Substitutions in a minibinder against a DUF5655 domain

The surface covered by this binder lay across several strands and nearby loops of the DUF5655 domain-containing protein from Methanomethylophilus alvi. It combined lysines and tyrosines with a loop carrying two histidines. All structures and binding effects described here were predicted by computation, and none was measured.

Target sequence: DDAEEQLPQGHLSDKSDERFFTVRPKFLSLYNNLVDEILKLNSDITVTAKKVYIKFMLGKKYLFTIDCNNSEIIVYLCAKPGQIEDPKKILKDVSATGHHGLGDLRFNLNDSEQIPLICEFVNQVINL

Starting binder, 93 residues: MSLQERQARGLIAYEFDKAYRKYRKHGGNVEVLAAYAALVYESFADDPLELRIERELGEKLLENVAEKNPEVREKLEEIRRKLEEVAERELAQ

Predicted complex (target, then binder):
Amino acid sequence: DDAEEQLPQGHLSDKSDERFFTVRPKFLSLYNNLVDEILKLNSDITVTAKKVYIKFMLGKKYLFTIDCNNSEIIVYLCAKPGQIEDPKKILKDVSATGHHGLGDLRFNLNDSEQIPLICEFVNQVINL
Amino acid sequence: MSLQERQARGLIAYEFDKAYRKYRKHGGNVEVLAAYAALVYESFADDPLELRIERELGEKLLENVAEKNPEVREKLEEIRRKLEEVAERELAQ
Repeated sequence: DDAEEQLPQGHLSDKSDERFFTVRPKFLSLYNNLVDEILKLNSDITVTAKKVYIKFMLGKKYLFTIDCNNSEIIVYLCAKPGQIEDPKKILKDVSATGHHGLGDLRFNLNDSEQIPLICEFVNQVINL
Repeated sequence: MSLQERQARGLIAYEFDKAYRKYRKHGGNVEVLAAYAALVYESFADDPLELRIERELGEKLLENVAEKNPEVREKLEEIRRKLEEVAERELAQ
């Protein structure tokens, strides 16, 4: 096995075994920037990256998960519709589309300028 | 059921739903089902709560496919054994 360079907590590289970023490397930098900002919210947040998802936890509390398609990073916030203040209606309610009560609010991330808004929503999930 | 367990069930169910959709999209090809289900098994085997849930939901997925497609039941039993091998391998790490 090739030795991996040590990465900042939660970061991925183009040599990581997480298939969706390996196949779509253009979102790797955006993902790593997101991780940096999320970890600033609370240093106890943990990141687990697997081949089919990445999950962010605070202790036993699920905060959000990450998926990706050709157009964007998809953030599924672990909150129910109505639990998050979202006056501009940026979050999509996906509760009816097979999320089984987890990740009912979807944020489509494709630009680093969106990261502060995601962090504000995640901070609300932390305080639920 | 605890909030943590409910959240884990949702996460794992969603991943199995994706595996099922891939299987359907590829004409009901059970080898596609096996490949994507194995990725789910690899992803949840190292947390005891999540492992228990994935075994439960994985079995339900295989039984649902078997009920709808009795002709592939023997292949699904082979797939079940392969998925357990994946879980055992990941747990040992």

The binder's first helix ran from target Lys60 and Tyr62, past Leu102, His99 and His100, to Val52 and Asp67. Its second helix covered target Lys50 through Tyr53, while the following loop and third helix paired acidic side chains with target Lys50 and Lys55.

1. The first mutant, L39D, replaced a second-helix leucine that rested against target Lys51 and Val52. The predicted effect was strongly positive, and this mutant became the current lead. Asp39 still touched Lys51 and formed salt bridges with it and with target Arg19, while binder Tyr14 gained a hydrogen bond to target Asp67. A carboxylate probably suited these basic neighbours better than a hydrocarbon did.

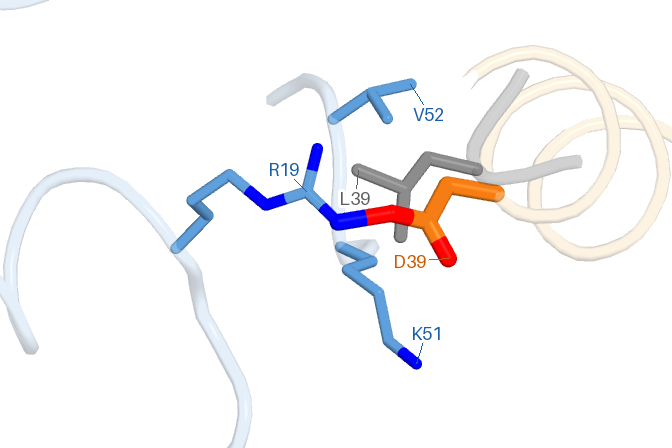
L39D is shown near target Arg19, Lys51 and Val52, with the old side chain gray, the new one orange and target residues blue. Each close-up shows one of several predicted models, with close polar atoms joined by dashes; the discussion ignores those that don't recur across predictions.

2. Y14H/D46S changed a first-helix tyrosine that hydrogen-bonded to target Asp67 and Tyr76 and lay against Tyr76 and His99, along with a loop aspartate paired with target Lys50. The combination was predicted to be highly deleterious. The binder could not be placed reliably, and either substitution might have been responsible.

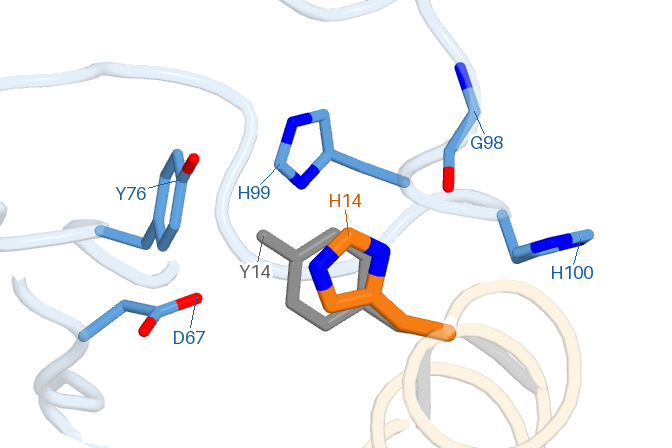
Y14H is overlaid on the earlier pose near target Asp67, Tyr76 and His99.

3. E15N shortened and neutralized a first-helix glutamate that leaned on target Val52. Its predicted effect was strongly negative. Asn15 only grazed Val52, and the binder shifted. Binder Gln4 gained a hydrogen bond to the backbone of target Lys60, but binder Gln7 lost both its bond to the target Tyr62 backbone and its contact with Leu102. Glutamate's longer side chain may have helped seat the helix.

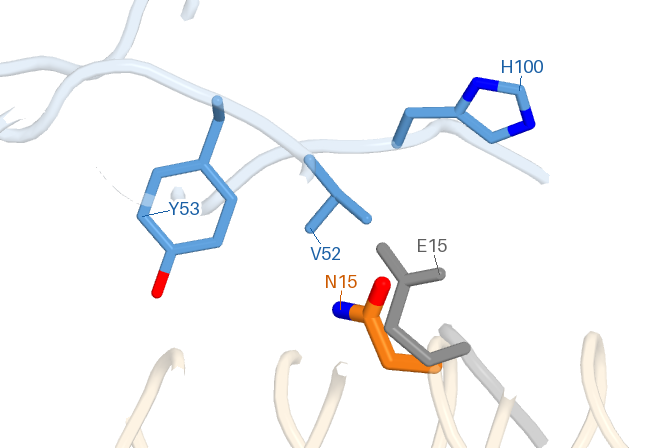
E15N is shown with target Val52, Tyr53 and His100.

4. In D46A, the loop aspartate that formed a salt bridge with target Lys50 became alanine. This was predicted to be very deleterious, and no dependable binding arrangement emerged. Since alanine cannot pair with lysine, the bridge probably mattered, although aspartate may also have shaped the loop.

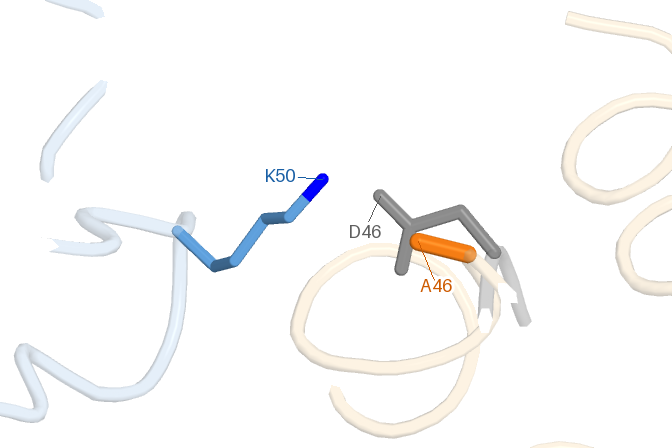
D46A is overlaid on the earlier pose beside target Lys50.

5. Q4D put aspartate in place of a first-helix glutamine that touched target Lys60. The predicted effect was sharply negative. Asp4 stayed against Lys60 without forming a salt bridge, and binder Gln7 lost its hydrogen bond to the target Tyr62 backbone. The shorter side chain perhaps brought a charge into the interface without the reach to pair it.

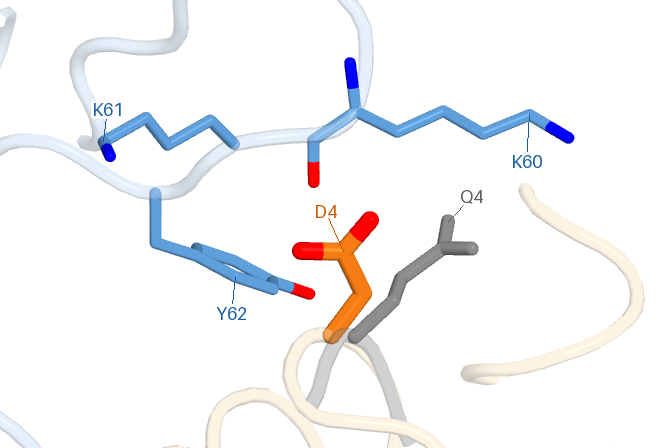
Q4D is shown with target Lys60, Lys61 and Tyr62.

6. Y14H/E15N altered adjacent binder residues: the tyrosine contacting target Asp67, Tyr76 and His99, and the glutamate contacting target Val52. Relative to the current lead, the mutant was predicted to be strongly deleterious. Its placement was uncertain. Because E15N had been costly alone, the histidine's share could not be judged.

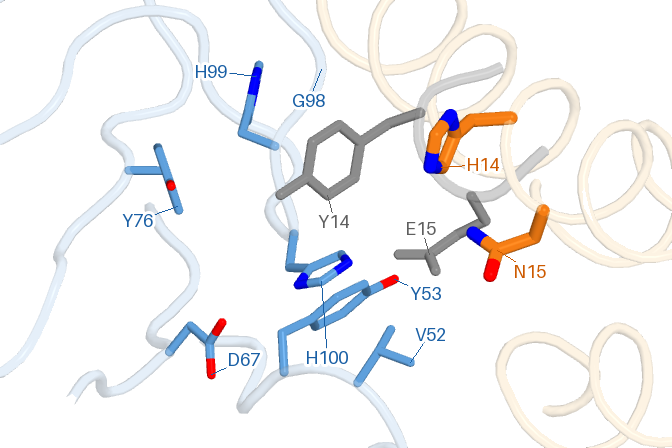
Y14H/E15N is shown with target residues including Val52, Asp67, Tyr76 and His99.

7. G10W/V40I enlarged a first-helix glycine that skimmed target His99, His100 and Leu102, and a second-helix valine that brushed target Val52. A large negative effect was predicted. The binder adopted a different pose, with Trp10 against target Gly98 and His99 and Ile40 making no lasting target contact. The indole may not have fitted the original arrangement, though its effect was not isolated.

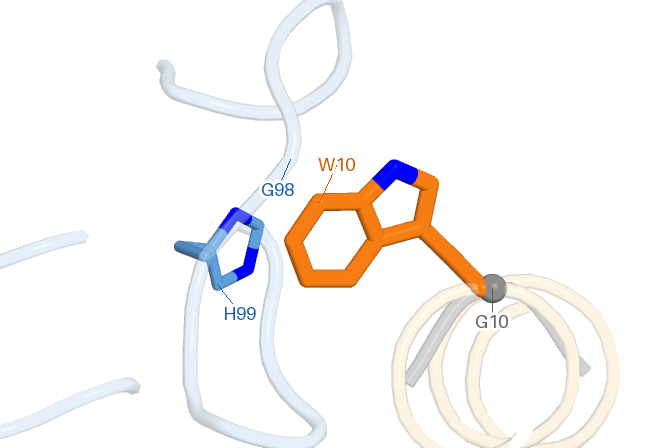
G10W is shown near target Gly98 and His99, with the old binder overlaid on the new pose.

8. Q4E/A37L changed the glutamine beside target Lys60 and a second-helix alanine with no stable target contact. The pair was predicted to be beneficial, and the current lead became Q4E/A37L/L39D. Glu4 kept the contact with Lys60 and added a salt bridge to it, whereas Leu37 stayed out of the interface. Being a methylene longer than aspartate plausibly let glutamate reach the amine, but neither substitution was tested alone.

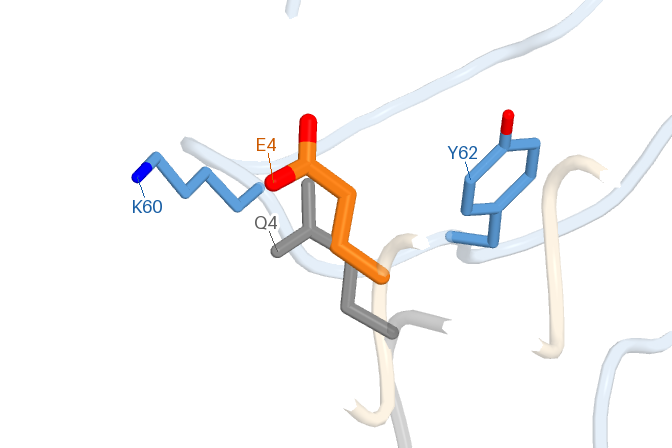
Q4E is shown with target Lys60 and Tyr62.

9. D39I placed isoleucine where binder Asp39 touched target Lys51 and formed a salt bridge with it. The predicted effect was strongly negative. Ile39 retained the contact but could not pair with the charge. Together with the first mutant, this suggested that the site favored a carboxylate over hydrophobic bulk.

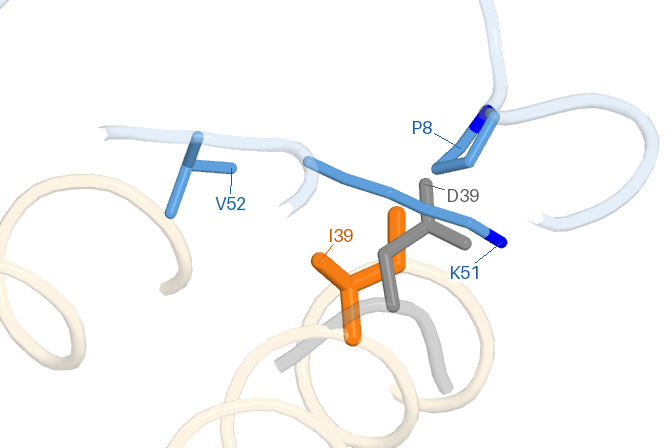
D39I is shown with target Pro8, Lys51 and Val52.

10. Y14H/D39A replaced the aspartate paired with target Lys51 and the tyrosine that, in the current lead, hydrogen-bonded to target Tyr76 and rested on Tyr76 and His99. This mutant was predicted to be severely deleterious. It gave no trustworthy pose, possibly because contacts on both helices were disturbed at once.

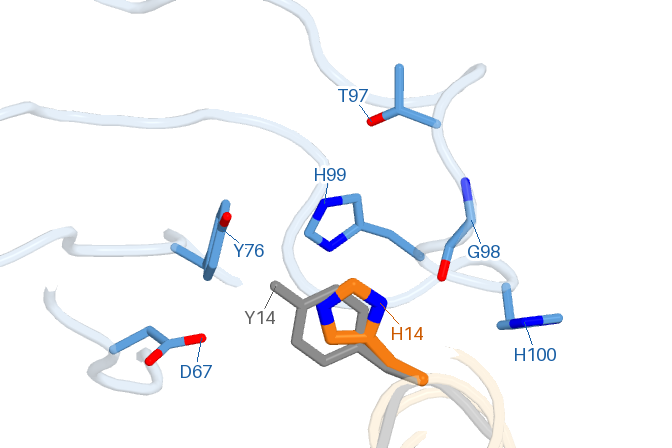
Y14H is overlaid on the earlier pose near target Tyr76, His99 and His100.

11. Y14D/V32F exchanged the same tyrosine, next to target Tyr76 and His99, and a second-helix valine outside the interface. The predicted effect was negative by a wide margin. In a shifted pose, Asp14 formed a salt bridge with target Lys80 but sat near the like charge of target Asp104, and Phe32 made no persistent target contact. Binder Ala8 and Leu11 met target Tyr62, and binder Lys18 bonded to the target Thr97 backbone. However, binder Gln7 lost its packing against target Tyr62 and Leu102, and Leu11 left target Tyr53. Removing the ring may have unseated the helix, though Phe32 could have contributed.

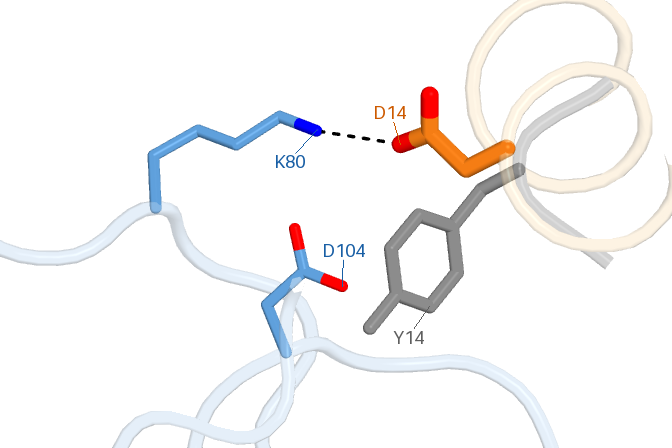
Y14D is shown near target Lys80 and Asp104, with the old binder overlaid on the new pose.

12. E4Q/D39V neutralized the binder residues paired with target Lys60 and Lys51. It was predicted to be deleterious. Gln4 and Val39 still touched their lysines, and binder Ala8 gained contact with target Tyr62, but both salt bridges disappeared, which was the likely cost. The contacts did not clearly explain why the setback was smaller than with D39I.

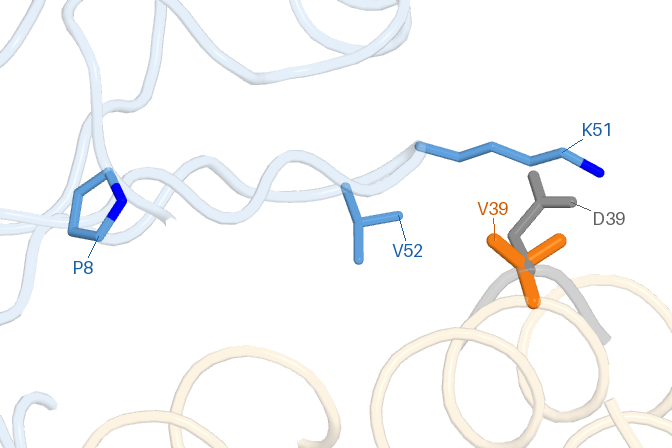
D39V is shown with target Pro8, Lys51 and Val52.

13. With E4W, tryptophan took the place of the glutamate bridged to target Lys60. The predicted effect was heavily negative. Trp4 settled against target Tyr62, Cys78, Ala79, Gly103 and Asp104 as the binder shifted. Binder Gln7 traded target Tyr62 for hydrogen bonds to Asp104 and the Gly103 backbone, and binder Ala13 left target His100. The new contacts apparently did not make up for those displaced.

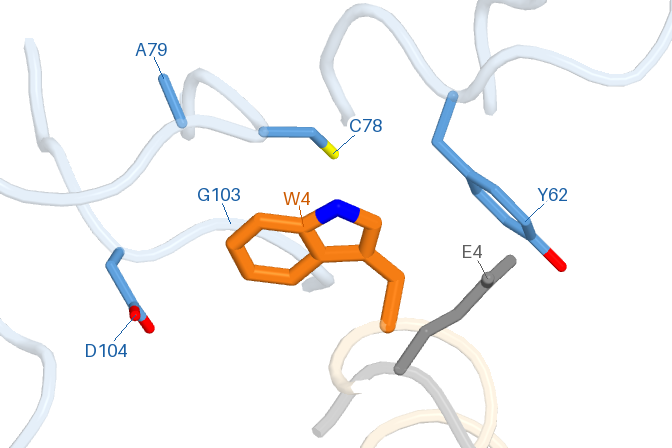
E4W is shown near target Tyr62, Cys78 and Asp104, with the old binder overlaid on the new pose.

14. G10H added a side chain where binder glycine lightly touched target His99, His100 and Leu102. The substitution was predicted to be highly deleterious. His10 found no consistent target partner, the pose moved, and binder Gln7 lost contact with target Leu102. Like the Trp10 mutant, this suggested little room between the helix and the target loop.

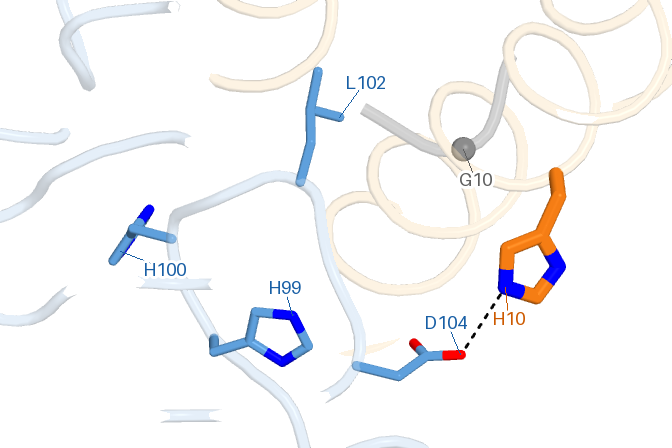
G10H is shown with target His99, His100, Leu102 and Asp104.

15. Y36W/D39Q changed a second-helix tyrosine without regular target contact and the aspartate paired with target Lys51. A strongly negative effect was predicted, and the binder's position was unresolved. Loss of the charge at position 39 was a plausible cause, but a cost from Trp36 could not be excluded.

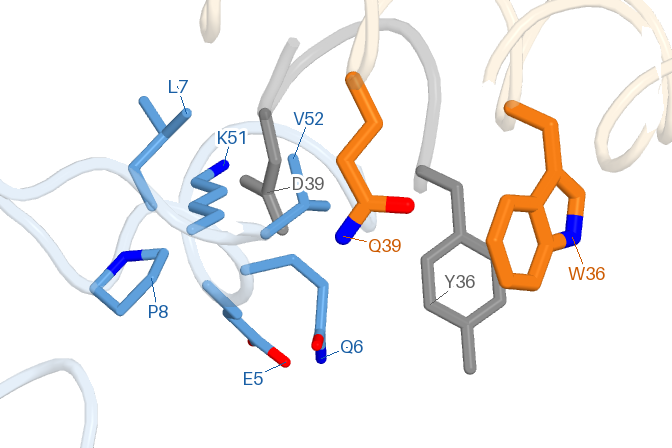
Y36W/D39Q is shown with target residues including Pro8, Lys51 and Val52.

16. H26A/E90W altered residues in the binder's first and fourth helices, neither in sustained contact with the target. The mutant was predicted to be very deleterious and yielded no reliable pose. The interface contacts did not explain this result.

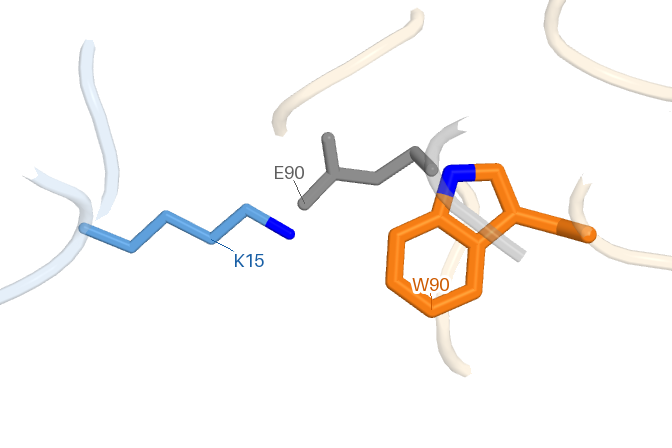
E90W is overlaid on the earlier pose near target Lys15.

The best design overall was the eighth mutant, which carried Q4E/A37L/L39D and was predicted to be far better than the starting binder.

Final sequence: MSLEERQARGLIAYEFDKAYRKYRKHGGNVEVLAAYLADVYESFADDPLELRIERELGEKLLENVAEKNPEVREKLEEIRRKLEEVAERELAQ

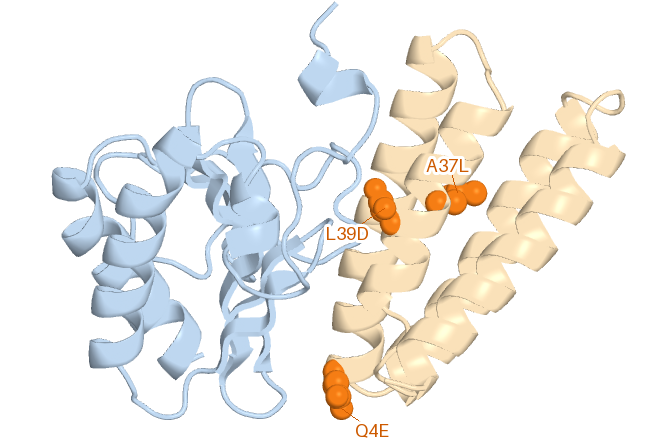
The final complex is shown with the target pale blue, the binder pale orange and the Q4E/A37L/L39D side chains as orange spheres.

Taken together, the predictions favored acidic binder side chains within reach of the target's lysines. The clearest cases were Asp39 at target Lys51 and Asp46 at target Lys50. Glu4 paired with target Lys60 where aspartate had not, although its benefit was seen only alongside Leu37. Binder Glu42, Glu50 and Lys18 formed further salt bridges with target Lys51, Lys55 and Asp67, respectively, but were never varied.

Along the binder's first helix, the predictions favored tiny Gly10 facing the histidine loop and long Glu15 against target Val52. They also appeared to favor aromatic Tyr14 at target Tyr76 and His99, although it was never changed alone. Binder Gln7 held the target Tyr62 backbone, while binder Leu11, Ser43 and Phe44 surrounded target Tyr53. The predictions argued against uncharged residues at binder positions 39 and 46, bulk at position 10, and aspartate or tryptophan at position 4, and no mutant that moved the binder from its pose was favored.